# Designing a minibinder for nogalonic acid methyl ester cyclase

The target is nogalonic acid methyl ester cyclase from *Streptomyces nogalater*.

Target sequence: MVSAFNTGRTDDVDEYIHPDYLNPATLEHGIHTGPKAFAQLVGWVRATFSEEARLEEVRIEERGPWVKAYLVLYGRHVGRLVGMPPTDRRFSGEQVHLMRIVDGKIRDHRDWPDFQGTLRQLGDPWPDDEGWRP

Starting binder sequence: GKPVFTKEELEKILKEAEKVYEEMQYNKEAKKKAIKILKGVLKRLEENMSPKTKKKIKKLAEMFKNLEKMPIIEVRMLLQSLQYYLRRQIKKLS

In silico complex, binder last:
């Protein structure tokens, strides 16, 4: 998984991504499950955060068929994100991933990226301030 | 000037945002609920702009023009950031 994000290669994703792979938090209208859906996520990350985007493994824990991965994403904001034009700012963000292995392949996938920390580094969009008081 | 939201309103919105954020892990249709929450907060902010907040609120409104077309991962990002914003506002009113 990490290699696909770090290299942009998605021609072998079916070797480790289950045909029924699903991460509901990344689904789009008309998005397929399985290796194609995973490849689309890789593409989005690299288009938004540059081809130099990298996932760093901090810790991997296994419990039965479950794998929990603690990662850090390093990126540069080069694509439109949440309606913001590219800022060219670099960022780092922690992510926790939980994956279930079925038939030797990743089938169920959930993630918890530090989205708020990322937006703070790129520019917090919310009006944080004294306008709430007289 | 008076507060844009009461503490009670902030806590209610935060609870719903937390619930919907978790739902998005299981149900892509939760995106619609997330968008509704985000637009509701924006509307209240727009109705209560001050000279100090006007520029930021207008920029936020520009970002929200295409919420329905944003991929679910970006809507998740905005909803998480809203939760942190709401928590900061609640602390200010404590």
């Amino acid at each position: 998984m990490v290699s696909a994000f770090n290299t942009g290669r998605t021609d072998d994703v079916d070797e480790y991504i289950h045909p029924d792979y699903l991460n509901p938090a990344t689904l789009e209208h008309g998005i397929h499950t399985g290796p194609k859906a995973f490849a689309q996520l890789v593409g989005w990350v690299r288009a938004t955060f540059s081809e130099e985007a990298r996932l760093e493994e901090v810790r991997i824990e296994e419990r039965g068929p479950w794998v929990k991965a603690y990662l850090v994403l390093y990126g540069r904001h080069v694509g439109r994100l949440v309606g913001m034009p590219p800022t060219d700012r670099r960022f780092s963000g922690e992510q926790v991933h939980l994956m279930r292995i079925v038939d030797g392949k990743i089938r169920d996938h959930r993630d918890w990226p530090d989205f708020q920390g990322t937006l703070r580094q790129l520019g917090d969009p919310w009006p944080d301030d004294e306008g709430w008081r007289p | 000037g008076k507060p844009v939201f009461t503490k009670e309103e902030l806590e209610k919105i935060l609870k719903e945002a937390e619930k919907v954020y978790e739902e998005m892990q299981y149900n892509k249709e939760a995106k619609k609920k997330a968008i509704k929450i985000l637009k509701g907060v924006l509307k209240r902010l727009e109705e209560n702009m001050s000279p100090k907040t006007k520029k930021k609120i207008k920029k936020l409104a520009e970002m929200f023009k295409n919420l329905e077309k944003m991929p679910i991962i970006e809507v998740r990002m905005l909803l998480q950031s809203l939760q942190y914003y709401l928590r900061r506002q609640i602390k200010k009113l404590s």

All structures, and the effect of every swap, are computed predictions rather than measurements.

## Helix 4 and the loop before it

Binder E74, in helix 4, hydrogen-bonds to target W44 and the V82 backbone while resting against W44, L81 and V82. What does E74->L do?

Predicted affinity decreases, so the starting binder remains the parent sequence. Leucine still touches W44 and V82, but its side chain cannot form hydrogen bonds, which probably explains the loss.

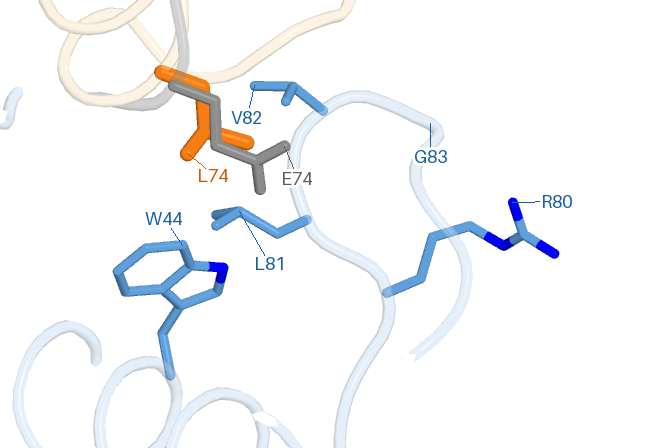
E74->L near target W44, L81 and V82, with the old side chain gray, the new one orange and target residues blue. Dashes in these pictures mark polar contacts in a single prediction; the text follows the consensus of the predictions, so the two can differ.

Further along the helix, Q80 lies against target F115 and hydrogen-bonds to the backbone of P113, F115 and Q116. How does Q80->V fare?

Predicted binding is essentially unchanged, and the swap is set aside. Valine only grazes F115 and Q116, and binder R76 loses its bonds to target D111. A new hydrogen bond from binder Y26 to target R110 may compensate.

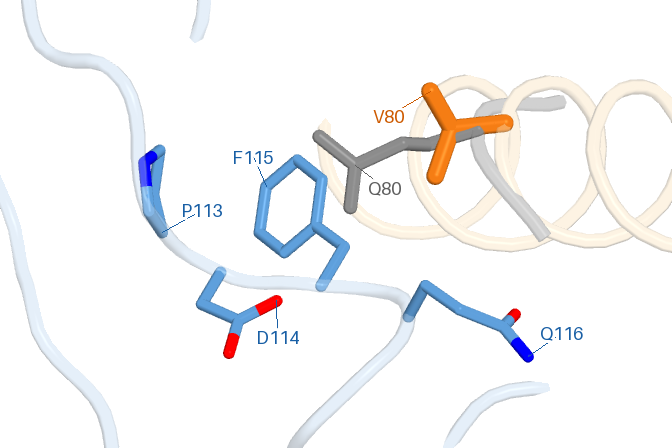
Q80->V beside target P113, F115 and Q116.

Binder L78, also in helix 4, touches target V82. What follows from L78->M?

Predicted affinity hardly moves, and the parent keeps leucine. Methionine reaches target W126 as well as V82, while binder M77 slips off V82, perhaps an even trade between nonpolar contacts.

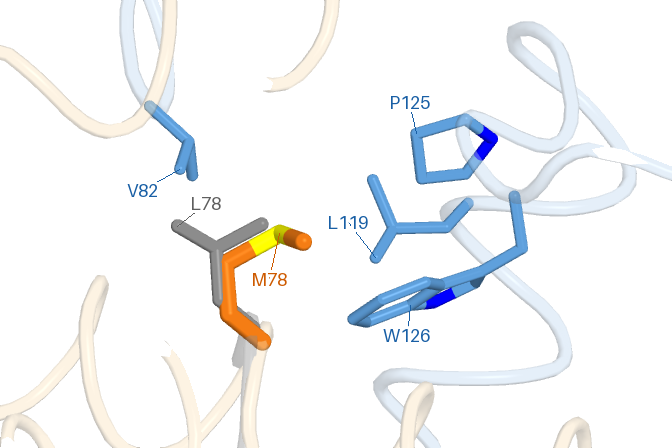
L78->M among target V82, L119, P125 and W126.

In the preceding loop, binder M70 meets target V82, whereas L93 in helix 4 has no lasting partner on the target. What if a candidate combines M70->T and L93->W?

The pair is expected to leave affinity about the same, and neither swap is kept. Neither new side chain settles against the target, suggesting that methionine's contact is dispensable.

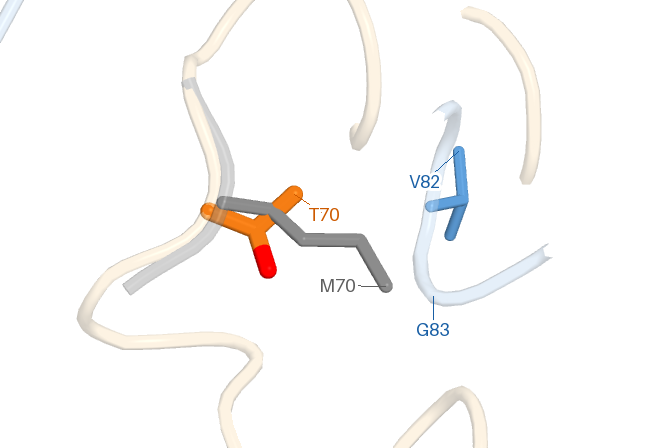
M70->T near target V82 and G83.

Early in helix 4, I72 leans on target A25. What happens when I72->A shortens it?

Predicted binding stays level, so the parent is retained. Alanine touches target L27 and forms a backbone hydrogen bond with it. A bulky side chain seems unnecessary here.

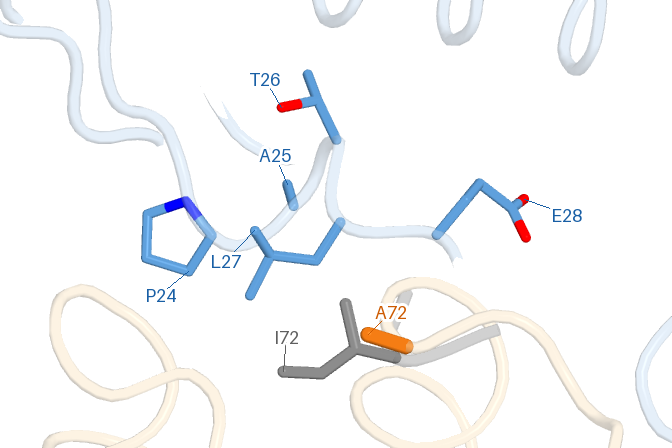
I72->A alongside target P24 through E28.

Suppose I72, against target A25, changes together with Q80, bonded to the target backbone around F115. How do I72->S and Q80->Y perform?

This candidate is expected to reduce affinity and is dropped. Serine hydrogen-bonds to target E28, while tyrosine touches F115 and Q116 without glutamine's hydrogen bonds. The large ring may fit poorly, but the effects of the two swaps cannot be separated.

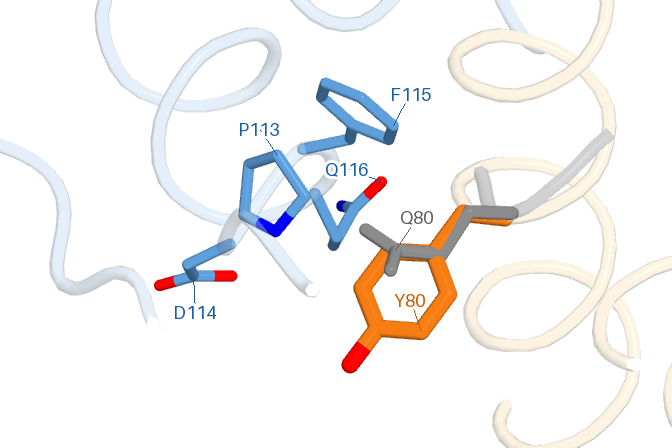
Q80->Y beside target P113 through Q116.

What about Q80->H alone, which puts a smaller ring where glutamine bonds to target P113, F115 and Q116?

Predicted affinity increases slightly, and this candidate becomes the parent sequence. Histidine lies against target D114, F115 and Q116 and keeps the hydrogen bond to the Q116 backbone. Combining a compact ring with a polar bond may give it the edge.

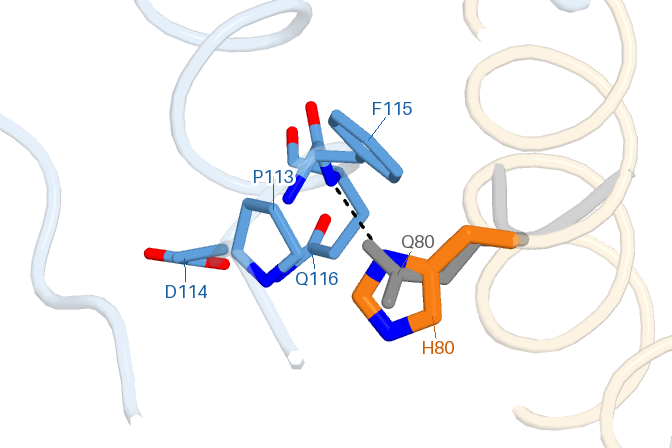
Q80->H with target D114, F115 and Q116.

In this parent, E74 still hydrogen-bonds to target W44 and V82 and touches L81. What does the branched side chain of E74->I bring?

Predicted binding is sharply reduced, and glutamate stays. Like leucine, isoleucine touches W44 and V82 but gives up the hydrogen bonds and L81. Both results suggest that this largely hydrophobic patch needs a partner for its polar atoms too.

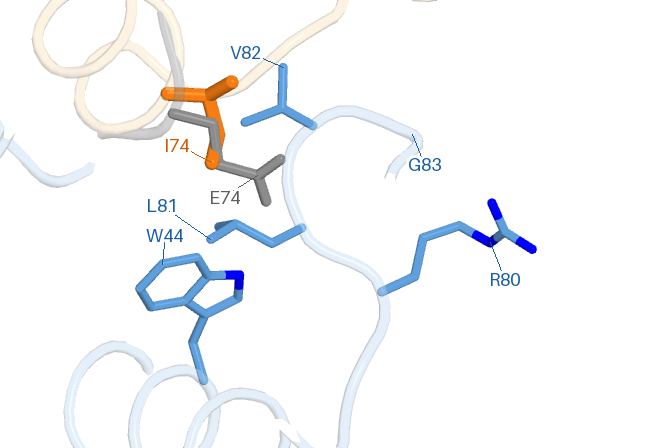
E74->I near target W44, L81 and V82.

## Facing target Q116 through P134

Binder Y84, in helix 4, rests on target Q116. How does the smaller amide of Y84->N compare?

There is little change in predicted affinity, and tyrosine is retained. Asparagine keeps the contact and adds a hydrogen bond to Q116. Such a bond may gain little if it merely replaces one to water.

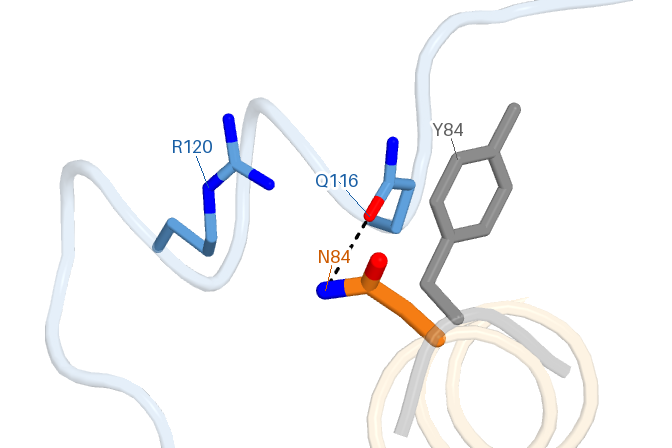
Y84->N near target Q116 and R120.

And what if Y84->Q replaces that same ring on target Q116 with a longer amide?

Again predicted binding is about the same, and the parent stands. Glutamine still touches Q116, so this contact apparently does not require an aromatic ring.

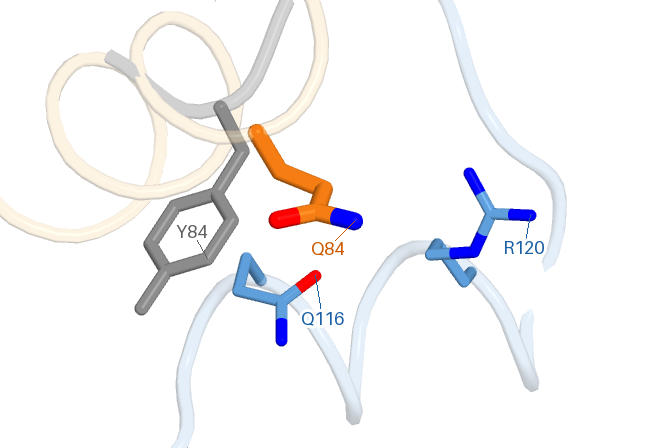
Y84->Q near target Q116 and R120.

Over in helix 2, binder L45 nestles against target W126 and P127. What is the effect of L45->K?

The swap is expected to reduce affinity and is discarded. Lysine finds no stable contact with the target, and binder K56 no longer lies against P125 and W126. A charged group is probably a poor substitute for leucine beside these nonpolar rings.

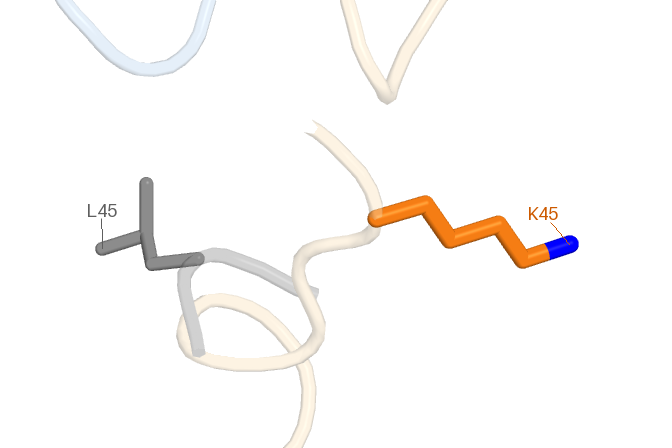
L45->K, with the old binder overlaid on the new pose and no target residue near enough to draw.

From helix 4, binder Y85 also contacts target W126 and P127. Where does Y85->H lead?

Predicted binding is improved, and H85 joins H80 in the parent sequence. Histidine stays on W126, meets target W132 and hydrogen-bonds to target D124, although binder R88 loses its salt bridge to D124. The small polar ring plausibly suits a spot where an acid sits beside tryptophans.

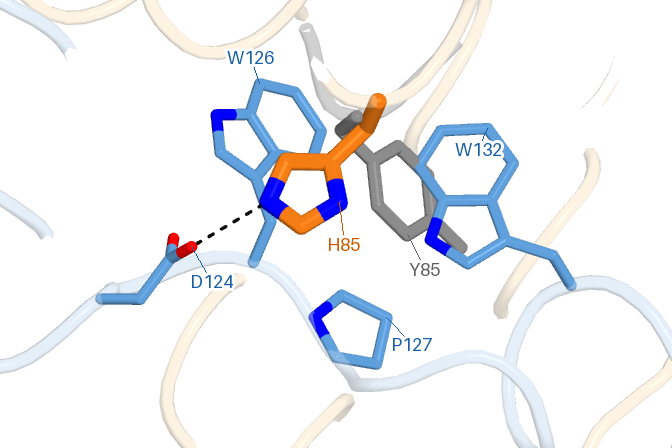
Y85->H among target D124, W126, P127 and W132.

In the binder's N-terminal loop, P3 now touches target R133. What comes of the more flexible P3->S?

Predicted affinity holds steady, and proline remains. Serine bonds to R133 backbone to backbone, which suggests that the side chain matters little here.

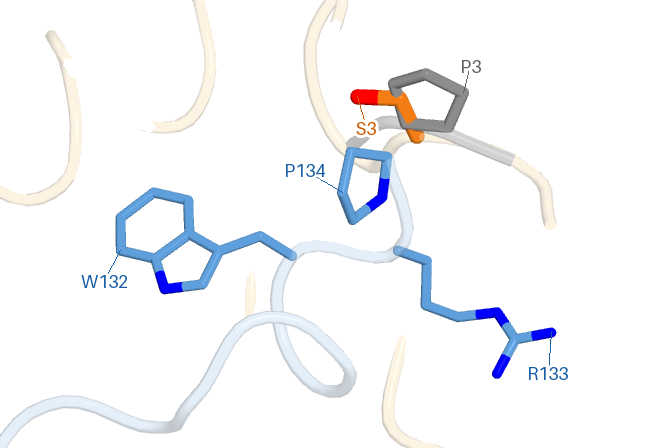
P3->S beside target W132, R133 and P134.

## Around target L81 and V82

Binder M77 extends from helix 4 to target L81, F115 and L119. How does the interface respond to M77->S?

Predicted affinity decreases, so methionine is kept. Serine reaches only F115, and is probably too short and polar to fill this hydrophobic space.

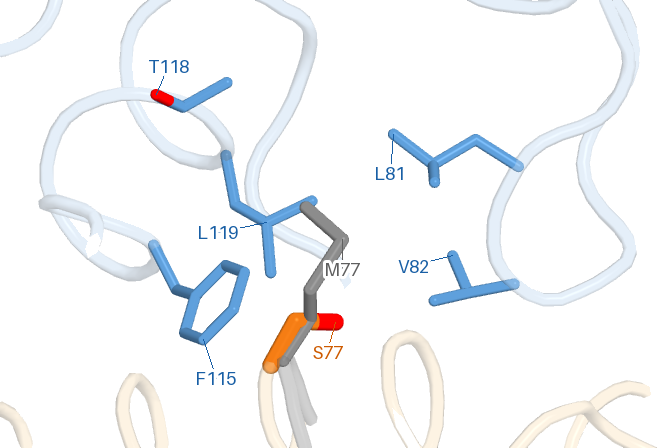
M77->S among target L81, F115 and L119.

Binder M70 still touches target V82 from its loop, and I72 still meets target A25. What happens with M70->F and I72->A together?

The pair is expected to enhance affinity, and both swaps enter the parent sequence. Phenylalanine covers target V82 and G83, alanine stays on A25, and binder M24 gains a backbone hydrogen bond to A25. Since I72->A alone changes little in an earlier parent, the broad ring is the likelier contributor. It is never tested alone, however, and the swaps may cooperate.

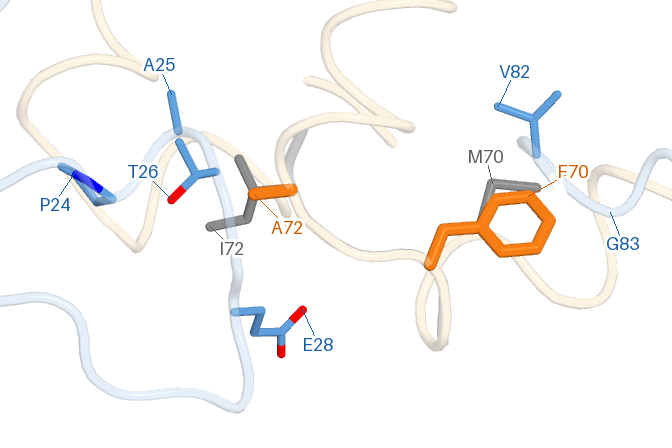
M70->F and I72->A with target A25, T26, V82 and G83.

## The whole interface

The best design carries M70->F, I72->A, Q80->H and Y85->H, and its predicted binding is greatly improved over the start.

Final binder sequence: GKPVFTKEELEKILKEAEKVYEEMQYNKEAKKKAIKILKGVLKRLEENMSPKTKKKIKKLAEMFKNLEKFPAIEVRMLLHSLQYHLRRQIKKLS

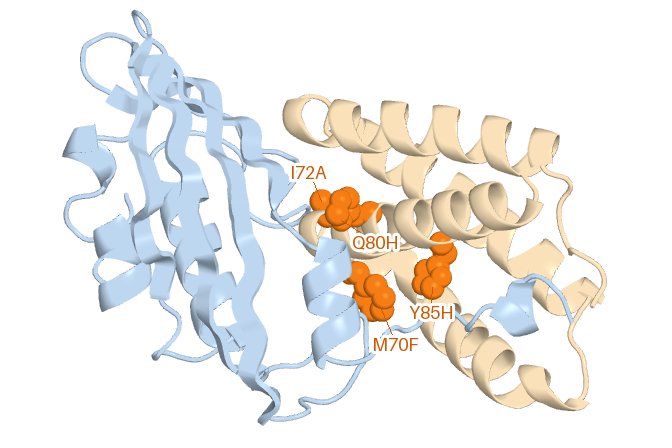
The final complex, with the target pale blue, the binder pale orange and side chains that differ from the start as orange spheres.

So what does this target want? In the confidently modelled complex, binder helix 4 carries much of the interface, while helices 2 and 3 help surround target W126 and P127 with hydrophobic side chains.

The predictions favor a hydrogen-bonding glutamate at binder position 74, a long nonpolar side chain at 77 and leucine at 45. They also favor histidines that both pack and hydrogen-bond at 85 and, more modestly, at 80, along with phenylalanine at 70 paired with alanine at 72. Positions 3, 78 and 84 tolerate the swaps tried.

They argue against aliphatic side chains at 74, a small polar one at 77, lysine at 45, and serine at 72 combined with tyrosine at 80.